Side-chain substitutions in a nanobody against a DUF1659 protein

A tyrosine on a β-strand stands out in the site considered here, a surface of strand, loop and helix on a DUF1659 domain-containing protein from Tissierellales. The binder is a nanobody of 119 residues. All structures and effects on binding come from computational prediction rather than measurement.

Target sequence: MSLKEYKYESKMKLEFDGGMDGDKQITKFKTYGNIKPDTDNEKFYQVAGSISALQSLPLLKVKRIEEIELEEE

Starting nanobody: EVQLVESGGGLVQPGRSLTLSCAASGFTLYGYTIGWYRQAPGKQRELVAAINDDLILYADSVKGRFTISRDNAKNSIYLQMNSLRPEDTALYYCARQWVKDPSPENVYWGQGTQVTVSS

The two are predicted to dock like this:
Amino acid sequence: MSLKEYKYESKMKLEFDGGMDGDKQITKFKTYGNIKPDTDNEKFYQVAGSISALQSLPLLKVKRIEEIELEEE
Amino acid sequence: EVQLVESGGGLVQPGRSLTLSCAASGFTLYGYTIGWYRQAPGKQRELVAAINDDLILYADSVKGRFTISRDNAKNSIYLQMNSLRPEDTALYYCARQWVKDPSPENVYWGQGTQVTVSS
């Protein structure tokens, strides 16, 4: 018995430092889609850096979100 | 020496299409990320789409409607905009960043081309 994988497009989720509200860290998010599932993580991260450099808030985290469907053959 | 010149903007009705062009000179496209950005009056500049040697990505607001492409022979980047909506009205810029050093001081911007979507 074997499994077939279907990889869907990846999403890039960027988390930015929105500053403090008292002692609470405020986090802001932006998500970009349509990223091919086979994109190398180093190159993925470099593009996240390019996007973040063109806006005012400091980048905190770069996340890659993947969806993989599994099917028994 | 490094220049990016946008063209193809205009006034169009909702549901129609436009193709924007970004002609690059003074460098070749290899090793750079080219992005299309837009800014509506009173709004912050936002990324619409980006392309480099390894990947393409789109903002969620334009997914399925816009297509970014490049033509290395013409040293140009294109944005095909389909099913245009009034909220797509903005000044559209292309920008170049080096893949290995994306610092804002190393970004080159075009002067922009206006897209207006109105009945």

Residues are numbered sequentially along each chain, not by an antibody scheme. Every substitution is in the binder, and each mutant is compared with the reference, meaning the best design up to that point.

The predicted effect of D54E, in CDR2, is unfavorable. Glutamate keeps the negative charge and extends the side chain by one methylene group. Neither this mutant nor the starting design can be placed reliably on the target, so contacts cannot explain the difference. The starting design remains the reference.

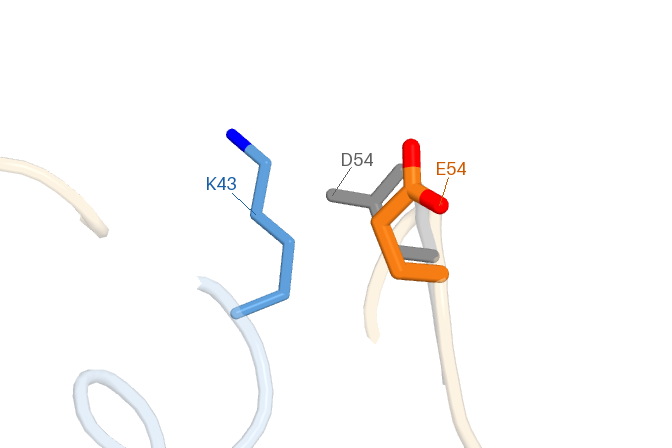
Binder substitution D54E beside target K43, with the old side chain in gray, the new one in orange and the target residue in blue. Throughout, dashed lines are the polar contacts of just the one model drawn; the description keeps to bonds found in a majority of the models.

In the L57G mutant, predicted recognition of the target is poorer. Glycine removes a hydrophobic side chain from CDR2 and makes the backbone more flexible. Either change could be costly, but the binding geometry is again too uncertain to say. Leucine stays.

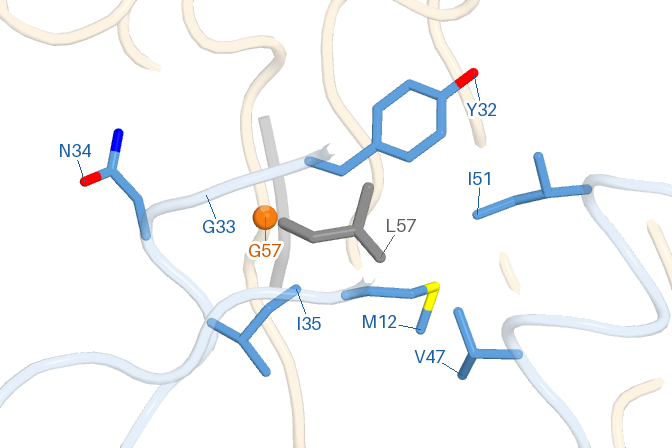
L57G with target M12, Y32, I35, V47 and I51.

Against the reference, T33V wins on predicted affinity. Valine has nearly the shape of threonine, with a methyl group in place of the hydroxyl. The complex now has a well-defined arrangement, in which this CDR1 residue rests against S50 of the target helix. A nonpolar group probably tolerates burial here better than a hydroxyl does. T33V is carried forward.

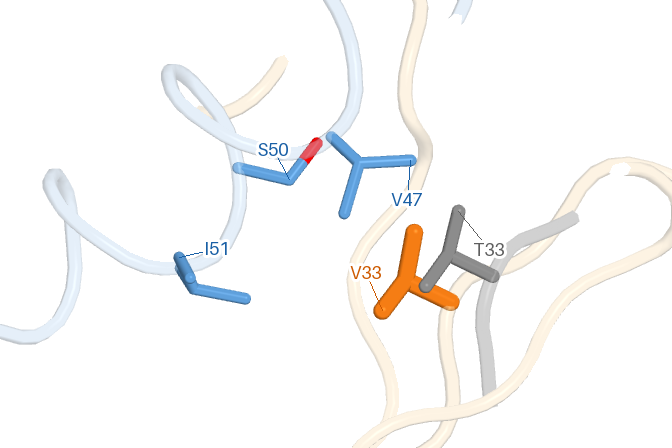
T33V with target V47, S50 and I51.

The expected effect of P104L on affinity is detrimental. This CDR3 proline only grazes target A53, whereas leucine lies against target A53 and L54. Binder V99 also gains contact with target Q46, and binder P102 with target G49. The added contacts do not explain the loss, which may reflect a role for proline in shaping the loop. Proline is retained.

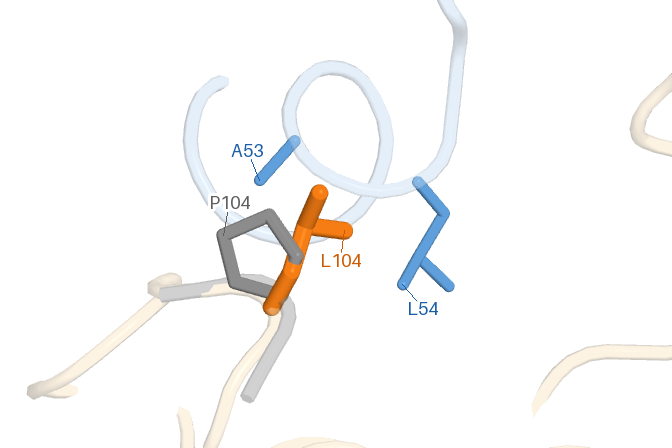
P104L with target A53 and L54.

With N52Y, binding is expected to increase over the reference. The CDR2 asparagine scarcely reaches target V47, while tyrosine packs against both V47 and K43. Binder D53 gains packing and a salt bridge with that lysine, and binder L55 meets target F44. In exchange, binder D54 stops packing against the lysine and binder K63 loses its salt bridge to target E9. The aromatic ring plausibly helps by covering the valine and the aliphatic stem of the lysine. This mutant becomes the reference.

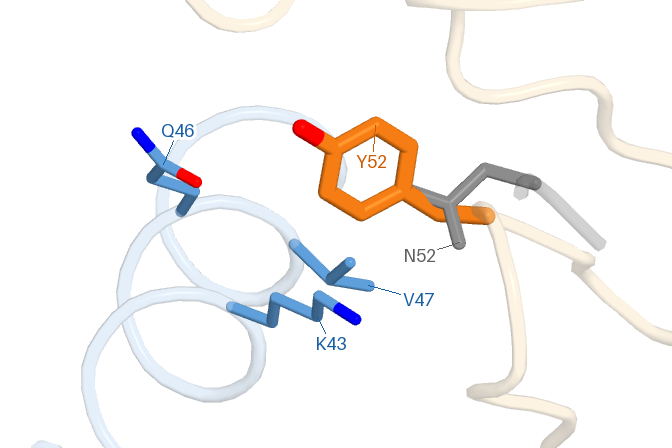
N52Y with target K43, Q46 and V47.

Y30D leaves predicted binding essentially where it was. Neither tyrosine nor aspartate makes lasting contact with the target from this CDR1 position, which probably explains why so large a chemical change matters so little. Elsewhere, binder V33 picks up target V47 and binder P102 parts from target A53. The substitution is not kept.

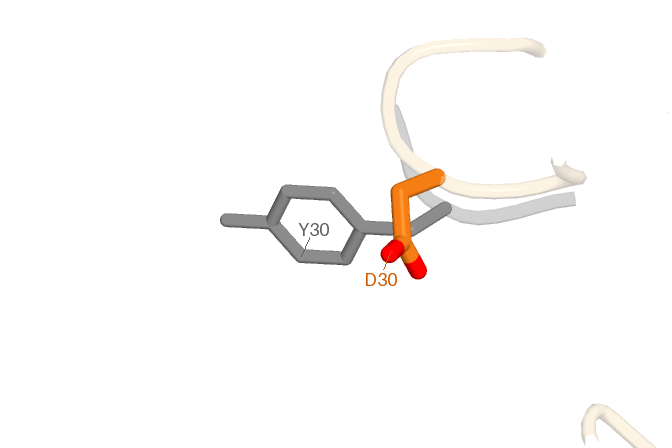
Y30D, with no target residue near enough to be drawn.

The computed effect of L57G, now made in the design carrying T33V and N52Y, is strongly unfavorable. In this reference, the leucine sits among target M12, Y32, I35 and I51, a hydrophobic cluster drawn from strand, loop and helix. With glycine, the nanobody no longer has a dependable placement. The side chain appears to anchor the interface, and it is retained.

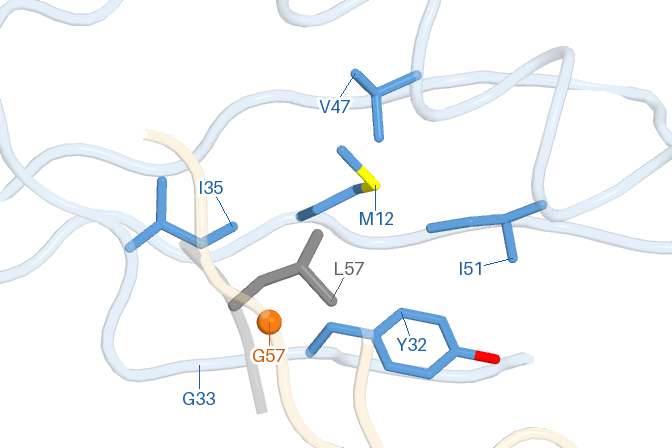
L57G with target M12, Y32, G33, I35, V47 and I51.

In the Y58S mutant, modelled recognition of the target is intact. Serine gives up the tyrosine's packing against target N34, and binder A59 loses contact with target Y32, but the main-chain hydrogen bond from position 58 to target G33 persists. This CDR2 position seems to contribute chiefly through its backbone. The reference is unchanged.

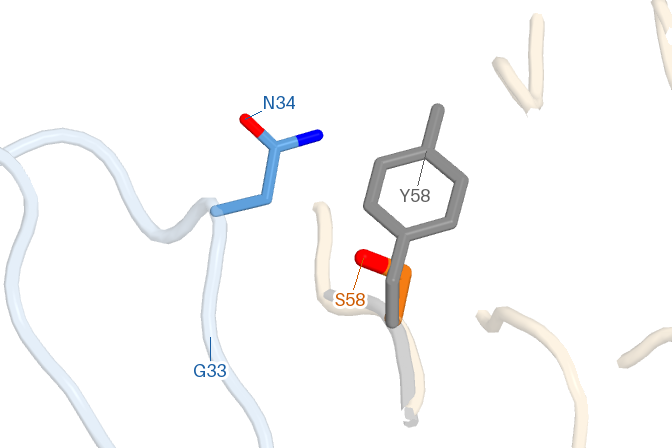
Y58S with target G33 and N34.

V107A beats the reference on predicted affinity. The CDR3 valine packs against target L54, which alanine only brushes. Binder Y37 gains a hydrogen bond to the backbone of target I51, while binder V33 and L55 gain packing with target V47 and I35, respectively. Binder L55 leaves target F44, binder L57 leaves target I51, and binder Q97 loses its hydrogen bond to the backbone of target S50. The smaller side chain may let the helix settle more comfortably against the nanobody. V107A joins the reference.

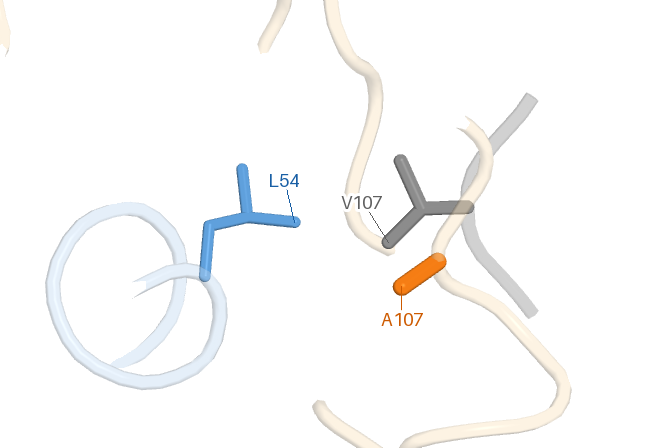
V107A with target L54.

For Q97K, the predicted effect on affinity is detrimental. Glutamine in CDR3 lies across target S50, A53 and L54, and lysine keeps only S50 and L54. The backbone hydrogen bonds from binder I56 to target N34 and from binder W98 to target S50 disappear, as does the packing of binder P102 against that serine. A longer, charged side chain probably fits poorly on this uncharged stretch of helix. Glutamine stays.

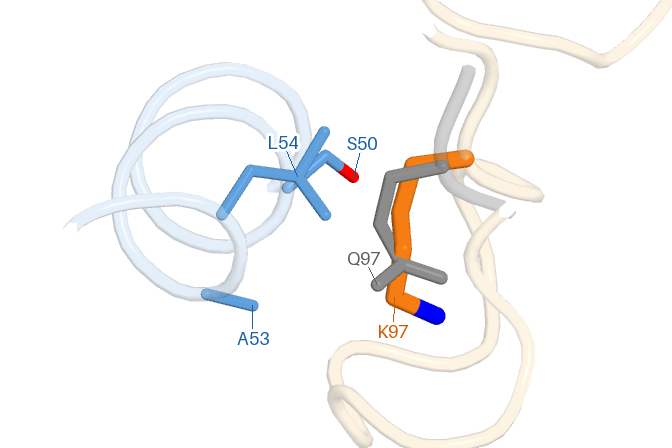
Q97K with target S50, A53 and L54.

With I56V, binding is expected to stay level with the reference. The CDR2 isoleucine uses its backbone to hydrogen-bond with target N34, whereas valine makes only glancing contact with target G33, N34 and I35. Neither the extra methyl group nor that bond appears decisive. The reference keeps isoleucine.

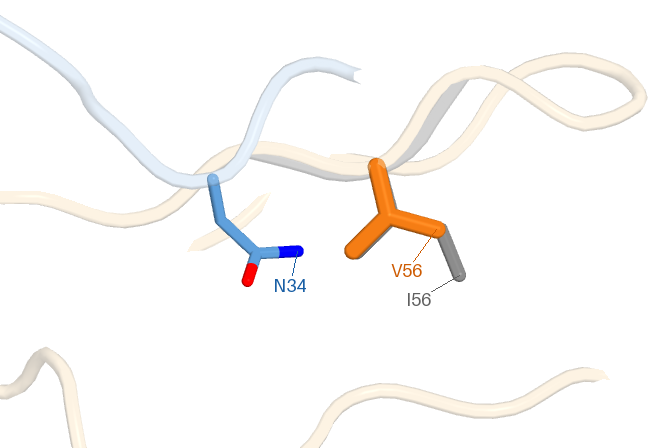
I56V with target N34.

L55N pushes predicted binding sharply downward. The CDR2 leucine nestles among target I35, T39, K43 and V47. Asparagine, similar in size but polar, instead forms a hydrogen bond to the backbone of target K36. Binder D54 loses its salt bridge to target K43, and the hydrogen bonds made by binder Y37 and I56 are lost. New framework contacts arise, from binder Y37, Q44 and R45 to target Q55, L57 and the L54 backbone, respectively. The pattern suggests that the nanobody shifts when this hydrophobic support is removed. The mutant is set aside.

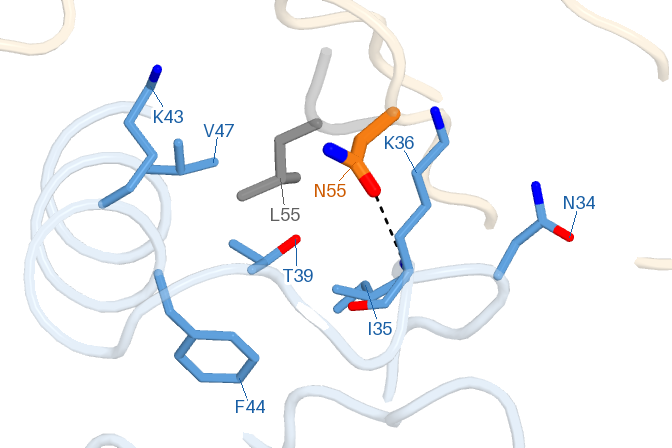
L55N with target I35, K36, T39, K43 and V47.

The modelled effect of A95W on binding is unfavorable. Both alanine and tryptophan contact target L54 from the base of CDR3. Binder L55 and L57 regain target F44 and I51, respectively, but binder Y37 and I56 lose their hydrogen bonds and binder A59 separates from target Y32. The indole ring is probably too bulky for a space that a methyl group already serves. Alanine is retained.

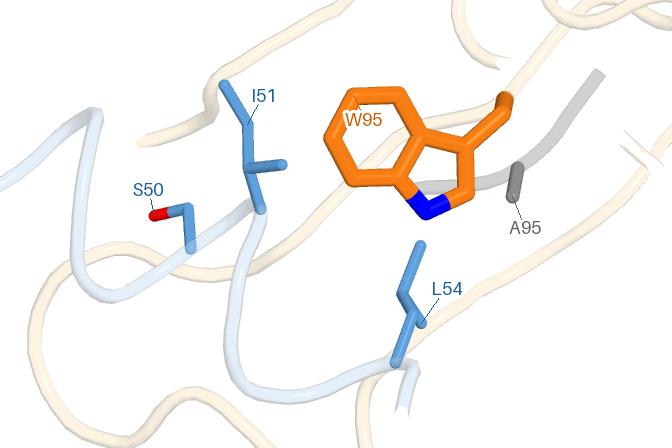
A95W with target S50, I51 and L54.

In the L57M mutant, recognition is predicted to be about as good as before. Methionine preserves the leucine's contacts with target M12, Y32 and I35 and also reaches I51, which binder V33 now touches too. The hydrogen bonds from binder Y37 and I56 are lost. Set beside the glycine mutants, this suggests that the cluster needs a substantial hydrophobic side chain but accepts more than one shape. Leucine remains in the reference.

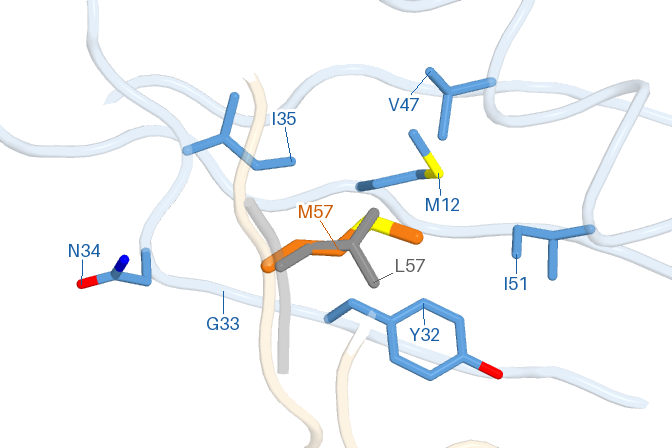
L57M with target M12, Y32, I35 and I51.

Against the reference, P102A ties on predicted affinity. The CDR3 proline rests on target S50, while alanine only skims G49, S50 and A53. Neither the packing nor the rigidity of this ring seems essential, in contrast to what the leucine mutant suggests for binder P104. The substitution is not carried forward.

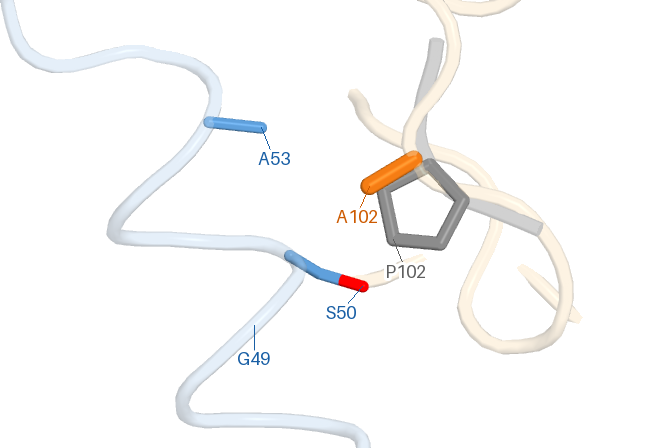
P102A with target G49, S50 and A53.

The effect of V99I on affinity is computed to be detrimental. Valine in CDR3 contacts target Q46, and isoleucine extends to V47 as well. Binder Y37 and I56 lose their hydrogen bonds, but L57M loses the same bonds with no net penalty, so the contacts do not fully explain the result. The extra methyl group may crowd the helix. Valine stays.

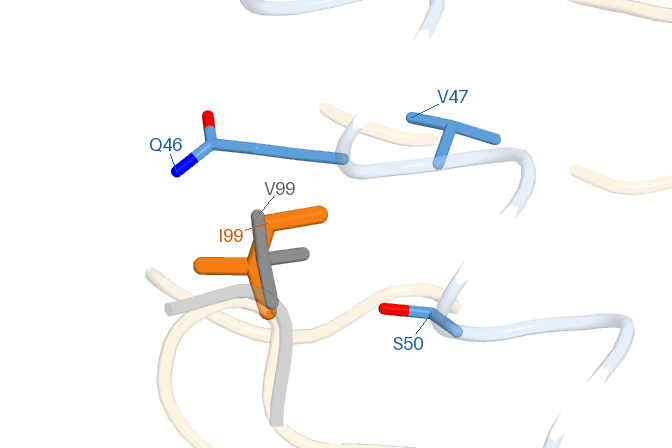
V99I with target Q46, V47 and S50.

With L55V, binding is expected to remain about level with the reference. The shorter valine no longer reaches target I35 and T39, but still packs against K43 and V47. Given the large predicted loss with asparagine, nonpolar character appears to matter more here than length. The reference keeps leucine.

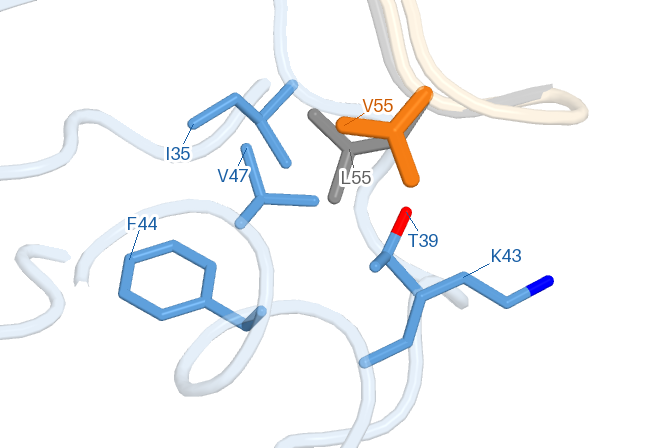
L55V with target I35, T39, K43, F44 and V47.

The best design of the series carries T33V, N52Y and V107A. It ranks far above the starting nanobody in predicted binding, and its interface is modelled with confidence.

Final nanobody: EVQLVESGGGLVQPGRSLTLSCAASGFTLYGYVIGWYRQAPGKQRELVAAIYDDLILYADSVKGRFTISRDNAKNSIYLQMNSLRPEDTALYYCARQWVKDPSPENAYWGQGTQVTVSS

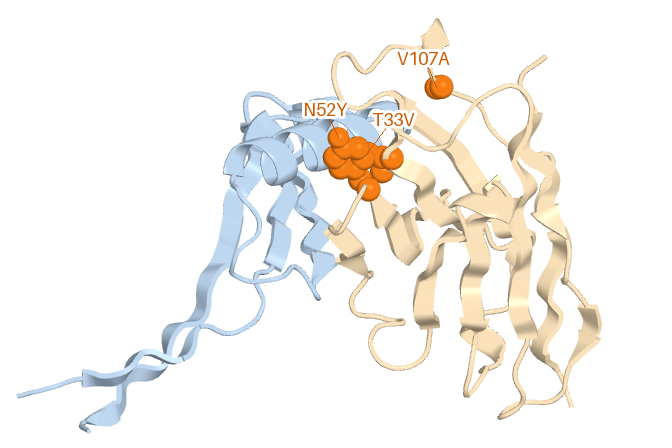
The final complex, with the target in pale blue, the binder in pale orange and the side chains that differ from the start as orange spheres.

The predictions favor a binder that grips this target with hydrophobic side chains in CDR2. Position 57 calls for leucine or methionine against target M12, Y32 and I35, and position 55 for leucine or valine against target K43 and V47. Tyrosine at 52 and valine at 33 extend the cover along the helix. Around this core, binder D53 and D54 pair with target K43, binder K63 pairs with target E9, and the backbone at binder position 58 bonds to target G33.

Near target L54, which binder framework residues Y37 and W109 already contact, the predictions favor small side chains, with alanine at both 95 and 107. Elsewhere in CDR3 they prefer glutamine to lysine at 97, valine to isoleucine at 99 and proline to leucine at 104. Binder positions 30, 56, 58 and 102 tolerate the substitutions tried. Added bulk in CDR3 is disfavored even when it brings new contacts, and the changes most to be avoided are removing the side chain at 57 and making the one at 55 polar.